The target is a DUF1851 domain-containing protein from Schumannella, possibly just one domain of it: MPQIPDFVPAAPVPAATIERYRGRIPDPVLAVWQSQGFGDGVGGWLKVIDPDLTIERLGDALPAPGLIPLFATALADIVVWDEARQKSRVLLYRYGRVDPFATNFDLAIGDLSDPEALAEDWLWEPFPAVVARLGRPAYADAFMYVPLLALGGPESPDHLDTGDLLTHVQLITQLAGPLQYV

The starting design is a 64-residue minibinder: MLSESQKRALEELELQMKHLEKSGDEEDRKFYEEVKKQYEEFKKTGDAEVYEKILEAFRERIRR

Modelled complex:
Amino acid sequence: MPQIPDFVPAAPVPAATIERYRGRIPDPVLAVWQSQGFGDGVGGWLKVIDPDLTIERLGDALPAPGLIPLFATALADIVVWDEARQKSRVLLYRYGRVDPFATNFDLAIGDLSDPEALAEDWLWEPFPAVVARLGRPAYADAFMYVPLLALGGPESPDHLDTGDLLTHVQLITQLAGPLQYV
Amino acid sequence: MLSESQKRALEELELQMKHLEKSGDEEDRKFYEEVKKQYEEFKKTGDAEVYEKILEAFRERIRR
């Protein structure tokens, strides 16, 4: 069973939360909750996030009702499970769009050890440079473009700075408007 | 008095404002001057109407 590499736990997932989501989210994600908990891994790139807290904090920053947020990246992307459609999406707030995401979470989690998969599937390209400069972000933090890409800022890791992940998602949604579906 | 939510929003806005102030792009510096007074007032007061005016200005800039 694949696990998230280099994992630093932040909190155990409560038993009530595990039971509430059992059968509703992909089994490999539930297995990560049971074995690793909420926390971050892959050198700080990927966060296993609390869906209930994230829904509460983000409100309409999530582009549709019924999305279950499962992961965030260090660039404030959010991977959600669309329960009604049985599909995952990645919410790319830095780009203002929603992309399709993995259909098989065993493979997606297993591929986190593969640099080519991180580049192609996770759009992580600026992360190695920014984390080398700024250090591994705290669990609640992410790197954000300053100025925002939507303001015409350059897409360069030199223009990334650290801030609160959920606040950034709220603010960029207020400034740039709702995400666009592909 | 600023709430914790307002303090967090200001931290991110401050990063954006600092870059606009220092920008070599004249349109960015012009935008900075347009928003600066409202940003300073929001820092002092937490006034929701002032915050909304700042957001509206950023939305207009982004649409350009």

The binder meets the target with helices 1 and 3. Helix 1 lies against the target's strand residue Met144, the Val146–Leu148 loop, and helical residues Thr167, His168 and Leu171. Helix 3 covers the target's Ala150, Leu151 and Gln174–Ala176. All structures and binding outcomes here come from computation, not measurement. Each candidate is compared with the current lead, initially the starting design.

## Candidate 1: position 51

Leucine in place of the binder's Tyr51, in helix 3, is predicted to be harmless. Tyrosine hydrogen-bonds to the target's Gln174, whereas leucine makes no lasting contact, so that bond seems dispensable. The current lead stays.

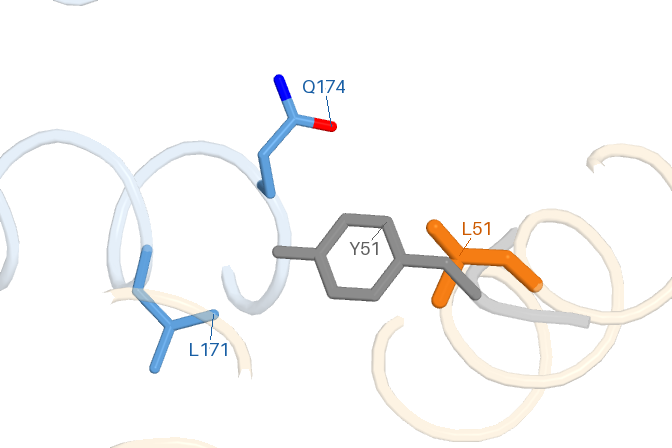
Leucine (new side chain, orange) replaces Tyr51 (old side chain, gray) near Leu171 and Gln174 (target residues, blue). Each close-up shows one of several predicted models, with close polar atoms joined by dashes; the text follows the consensus of the predictions, so the two can differ.

## Candidate 2: position 62

Lysine in place of Ile62, late in helix 3, is expected to hurt badly. Isoleucine sits against the target's Ala150, Leu151, Leu175 and Ala176, and the mutant has no reliable binding arrangement. This nonpolar patch probably offers nothing to compensate a charge.

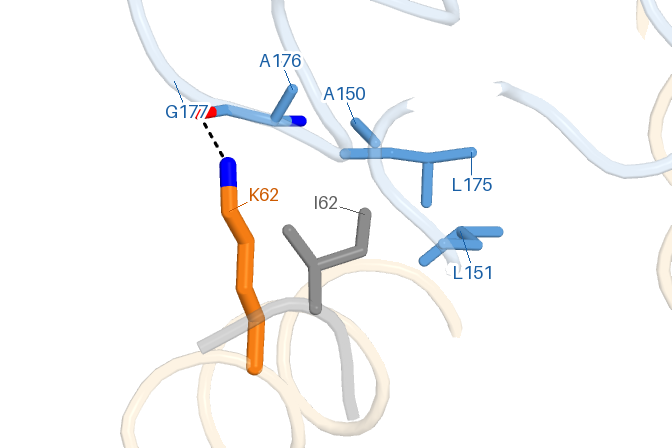
Lysine replaces Ile62 beside target Ala150, Leu151, Leu175 and Ala176.

## Candidate 3: position 12

With asparagine in place of Glu12, in helix 1, predicted affinity decreases. Glutamate lies against the target's Met144, His168 and Leu171 and hydrogen-bonds to His168. The shorter asparagine keeps only Leu171, suggesting that reach or charge matters.

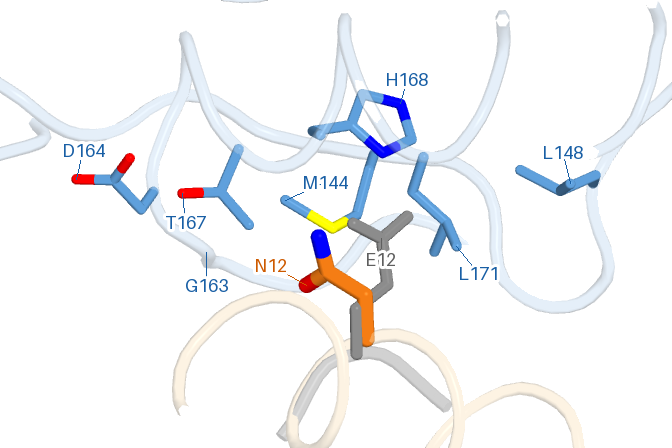
Asparagine replaces Glu12 near target Met144, His168 and Leu171.

## Candidate 4: position 12

Isoleucine in place of Glu12 is computed to be unfavorable. It touches the same target residues, plus Gly163 and Thr167, but cannot hydrogen-bond to His168. Broader packing apparently does not replace that polar interaction.

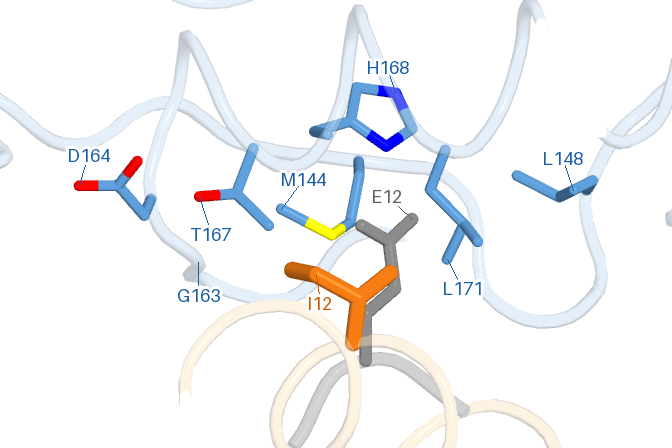
Isoleucine replaces Glu12 among target Met144, Gly163, Thr167, His168 and Leu171.

## Candidate 5: position 12

Tyrosine in place of Glu12 is expected to reduce affinity. The ring preserves packing with the target's Met144, His168 and Leu171, but its hydroxyl does not restore the His168 bond. That missing bond is the likely common thread.

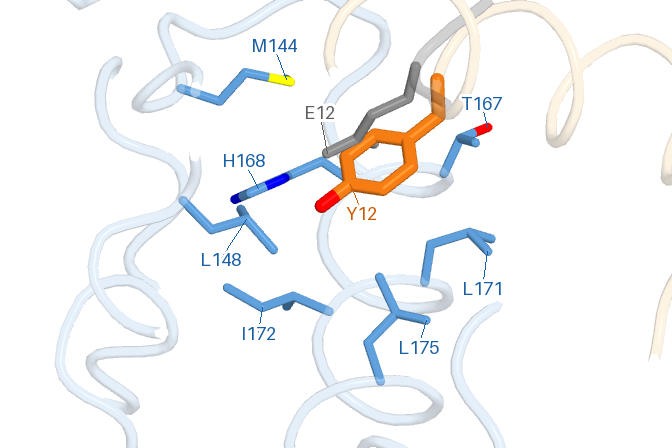
Tyrosine replaces Glu12 near target Met144, His168 and Leu171.

## Candidate 6: positions 55 and 58

Glutamine in place of Leu55 and isoleucine in place of Phe58, both in helix 3, are together predicted to be very harmful. Leu55 rests on the target's Gln174 and Leu175, while Phe58 spans Leu151 and Leu175. The double mutant cannot be placed with confidence, and neither mutation alone can be blamed from this result.

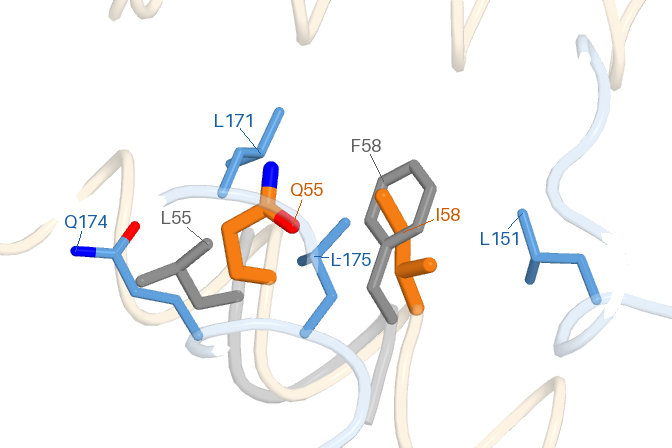
Glutamine at 55 and isoleucine at 58, overlaid on the earlier design's pose, appear with target Leu151, Gln174 and Leu175.

## Candidate 7: position 13

Methionine in place of Leu13, in helix 1, leaves predicted affinity essentially unchanged. Both hydrophobic side chains touch the target's Leu171 and seem interchangeable. The starting design remains the current lead.

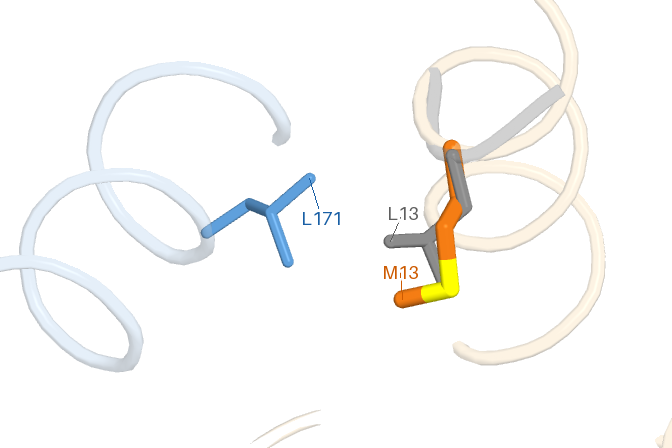
Methionine replaces Leu13 beside target Leu171.

## Candidate 8: position 62

Phenylalanine in place of Ile62 is expected to hurt. Isoleucine's fit among the target's Ala150, Leu151, Leu175 and Ala176 gives way to an uncertain binding mode. With the lysine result, this suggests the patch needs a compact shape as well as nonpolar chemistry.

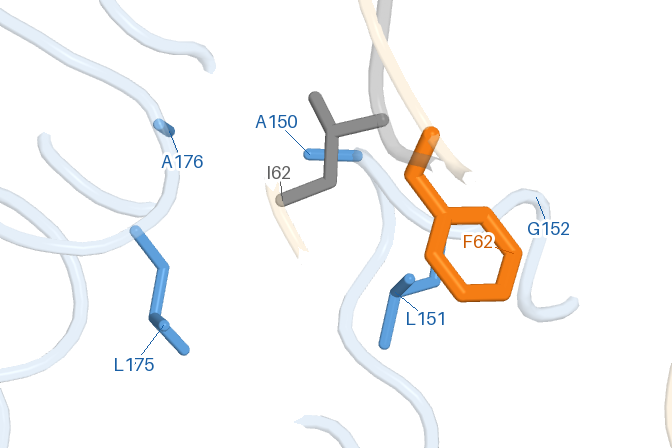
Phenylalanine at 62, overlaid on the earlier design's pose, appears with target Ala150, Leu151, Leu175 and Ala176.

## Candidate 9: position 16

Histidine in place of Gln16, in helix 1, is expected to enhance affinity greatly. Glutamine packs along the target's Val146–Leu148 loop and hydrogen-bonds to the backbone of Tyr145 and Leu148. Histidine keeps only the packing on Val146 and Leu148, while the binder's Glu12 gains a bond to the His168 backbone. The flat ring may suit this nonpolar loop, though the contacts do not fully explain so large a gain. This candidate becomes the current lead.

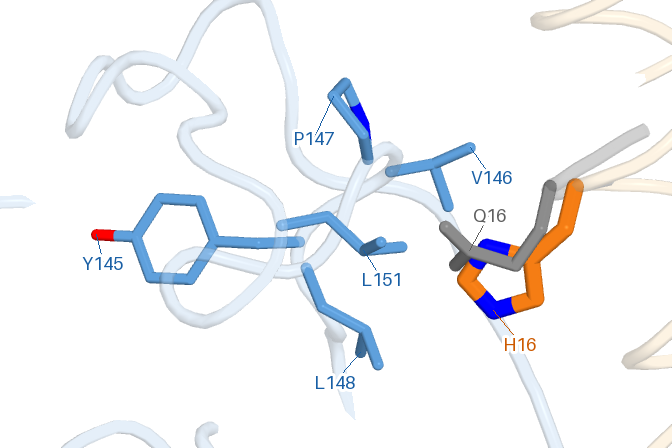
Histidine replaces Gln16 beside target Tyr145, Val146, Pro147 and Leu148.

## Candidate 10: position 12

With lysine in place of Glu12, predicted affinity decreases sharply. Glutamate now bonds to both the side chain and backbone of the target's His168, whereas the lysine mutant finds no dependable pose. A positively charged donor probably cannot stand in for a carboxylate that accepts hydrogen bonds.

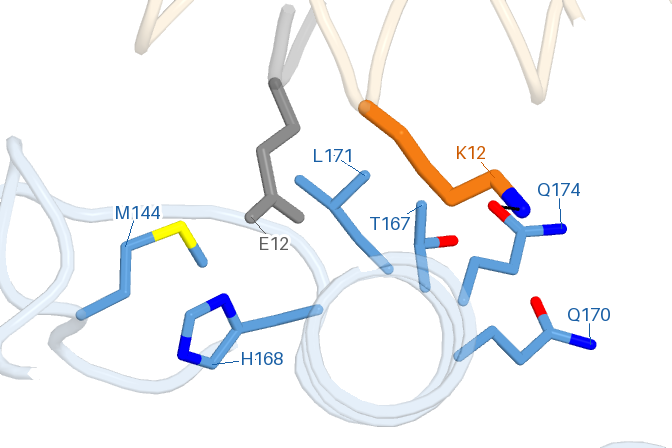
Lysine replaces Glu12 near target Met144, His168 and Leu171.

## Candidate 11: position 12

Tyrosine in place of Glu12, now alongside His16, is computed to be strongly unfavorable. Packing on the target's Met144, His168 and Leu171 survives, but the His168 bonds vanish. His16 adds contact with Pro147 and a bond to the Leu148 backbone, evidently without compensating.

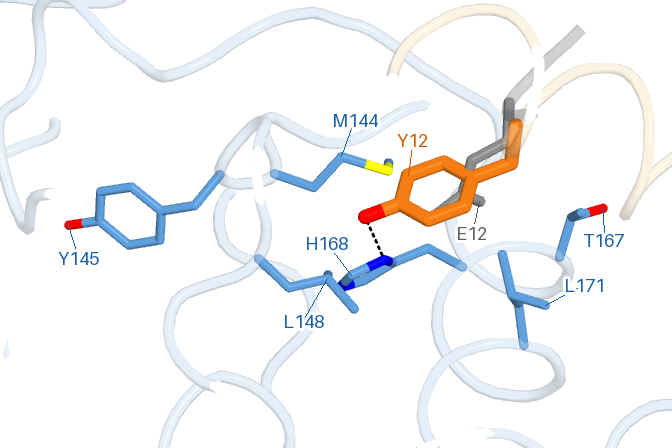
Tyrosine replaces Glu12 among target Met144, Leu148, His168 and Leu171.

## Candidate 12: positions 15 and 55

Methionine in place of Leu15, in helix 1, together with glutamine in place of Leu55, is predicted to be helpful. In the current lead, Leu15 touches only the target's Asp161; the longer methionine also reaches nonpolar Met144 and Val146. Gln55 keeps leucine's contact with Gln174 but releases Leu175. This comparison cannot divide the credit, and both mutations enter the current lead.

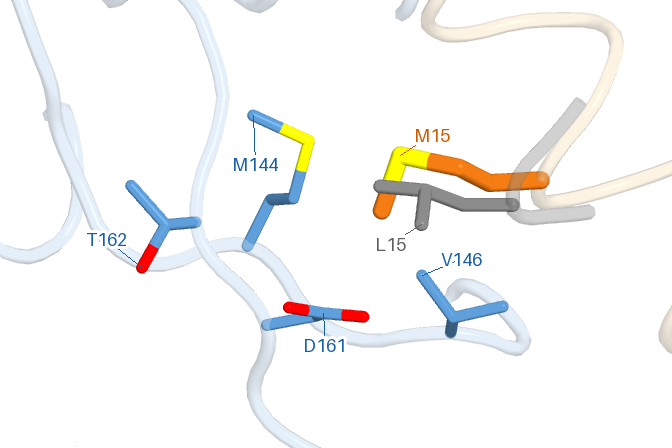
Methionine replaces Leu15 near target Met144, Val146 and Asp161.

## Candidate 13: position 16

Glutamate in place of His16 is expected to hurt severely. Histidine lies on the target's Val146 and Leu148, while the mutant's placement is unresolved. Nonpolar side chains and backbone carbonyls plausibly make poor surroundings for a negative charge.

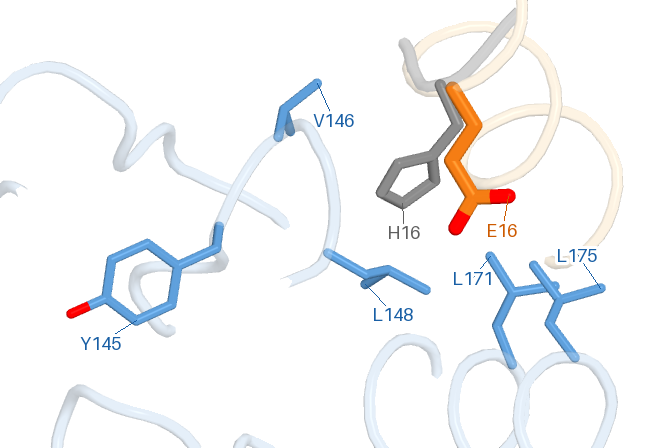
Glutamate at 16, overlaid on the earlier design's pose, appears with target Tyr145, Val146 and Leu148.

## Candidate 14: position 9

With leucine in place of Ala9, in helix 1, predicted affinity increases. Alanine only grazes the target's Thr167 and Leu171, whereas leucine settles against both, probably covering hydrophobic surface that was left open. Leu9 joins the current lead.

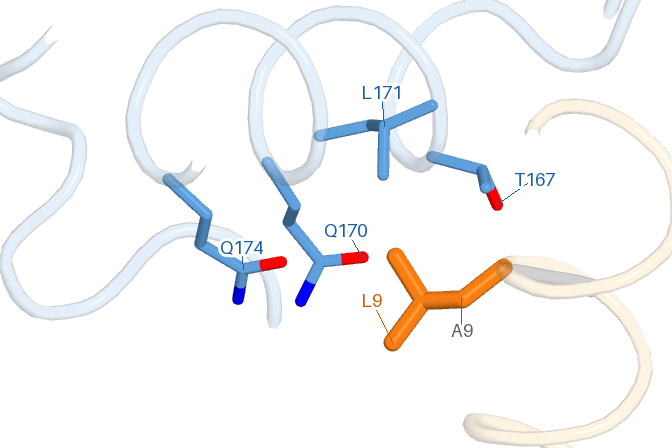
Leucine replaces Ala9 beside target Thr167 and Leu171.

## Candidate 15: position 55

Restoring leucine in place of Gln55 is computed to be unfavorable. Leucine keeps contact with the target's Gln174 and regains Leu175, but the binder's Arg59 loses hydrogen bonds to the backbone of Thr173 and Leu175. Glutamine may let helix 3 sit where those bonds can form. This reversal isolates a benefit of Gln55 in the current lead and casts suspicion on the Phe58 mutation in candidate 6.

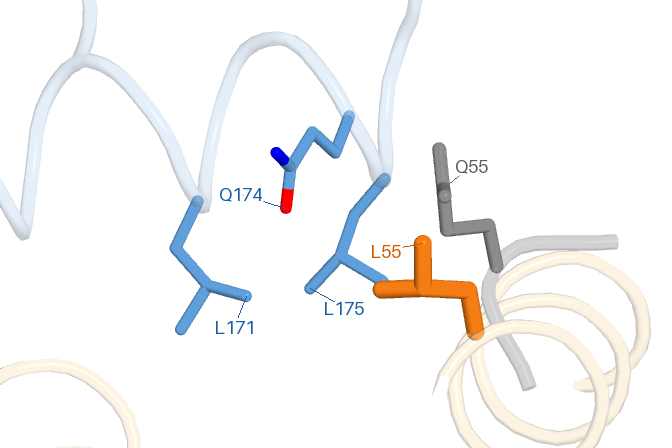
Leucine replaces Gln55 near target Leu171, Gln174 and Leu175.

## Candidate 16: position 16

Glutamate in place of His16, now with Leu9 present, is predicted to be very harmful. It keeps contact with the target's Leu148, trades Val146 for Pro147 and bonds to the Leu148 backbone. The binder's His19 also loses Val146. The new bond apparently cannot repay the cost of placing a charge against this loop.

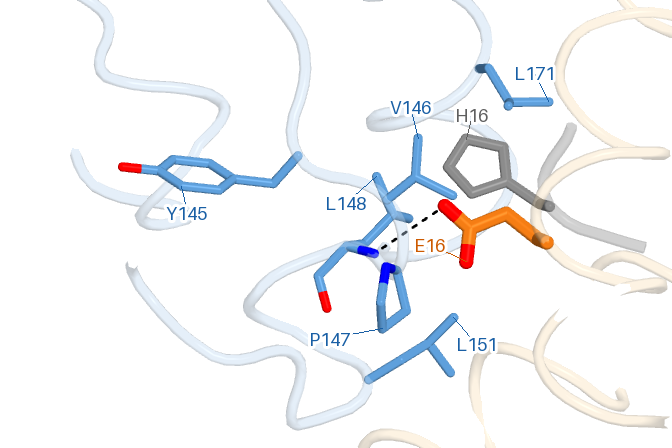
Glutamate replaces His16 beside target Val146, Pro147 and Leu148.

## Candidate 17: positions 51 and 58

Valine in place of both Tyr51 and Phe58 is expected to reduce affinity greatly. Val51 gives up tyrosine's bond and packing with the target's Gln174, and Val58 scarcely reaches Leu151 and Leu175, which the ring covered. Arg59 also loses its bonds to Thr173 and Leu175. Since position 51 tolerated leucine earlier, losing Phe58 is the likelier cause, though it is never mutated alone.

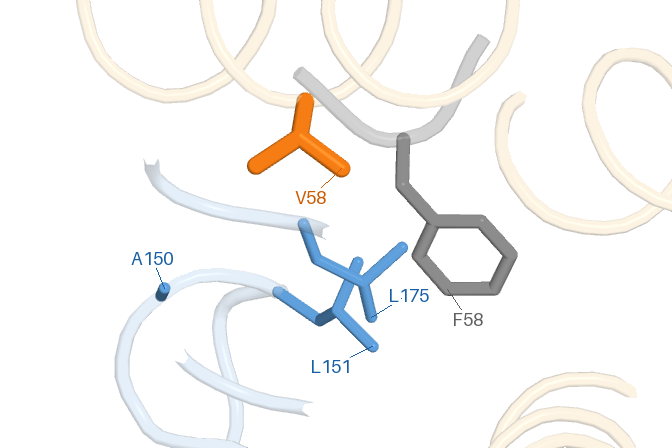
Valine replaces Phe58 near target Ala150, Leu151 and Leu175.

## Candidate 18: positions 5 and 19

Glutamate in place of Ser5 and phenylalanine in place of His19, both in helix 1, are together computed to be neutral. Glu5 bonds to the target's Gln170, where serine had no stable contact. Phe19 covers Val146 and Pro147 as histidine did, while the binder's Met15 loses Val146. The effects may be small or may cancel, and neither mutation is kept.

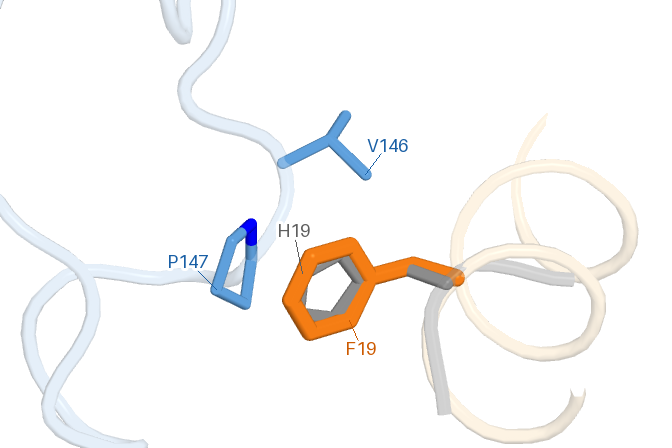
Phenylalanine replaces His19 beside target Val146 and Pro147.

## The final design

The best design overall is candidate 14, carrying Leu9, Met15, His16 and Gln55: MLSESQKRLLEELEMHMKHLEKSGDEEDRKFYEEVKKQYEEFKKTGDAEVYEKIQEAFRERIRR

Its interface is modelled with confidence, and its predicted affinity is far higher than that of the starting design.

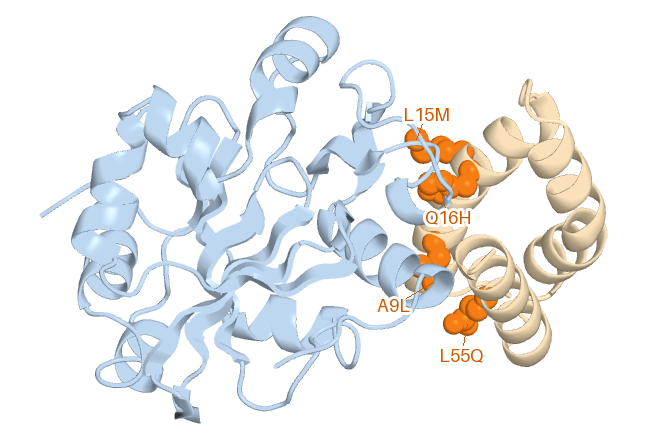
The final complex shows the target in pale blue and the binder in pale orange, with side chains that differ from the start as orange spheres.

## What this target wants

On binder helix 1, the predictions favor glutamate at 12, hydrogen-bonded to the target's His168, and histidine at 16 against Val146 and Leu148. They also favor leucine over alanine at 9, covering Thr167 and Leu171. Methionine at 15 fits against Val146 and Asp161, although its own contribution is unseparated.

On helix 3, they favor compact, nonpolar isoleucine at 62 and probably a large aromatic side chain at 58, over the target's Leu151 and Leu175. Glutamine is preferred to leucine at 55, perhaps because it lets Arg59 bond more fully to the target's backbone. Binder positions 13 and 51 tolerate methionine and leucine, respectively.

The predictions argue against replacing Glu12, putting a negative charge at 16, placing lysine or a bulky ring at 62, and probably shrinking Phe58. Extra contact alone is a poor guide here, since added packing at 12 and 55 accompanies lost hydrogen bonds and lower predicted affinity.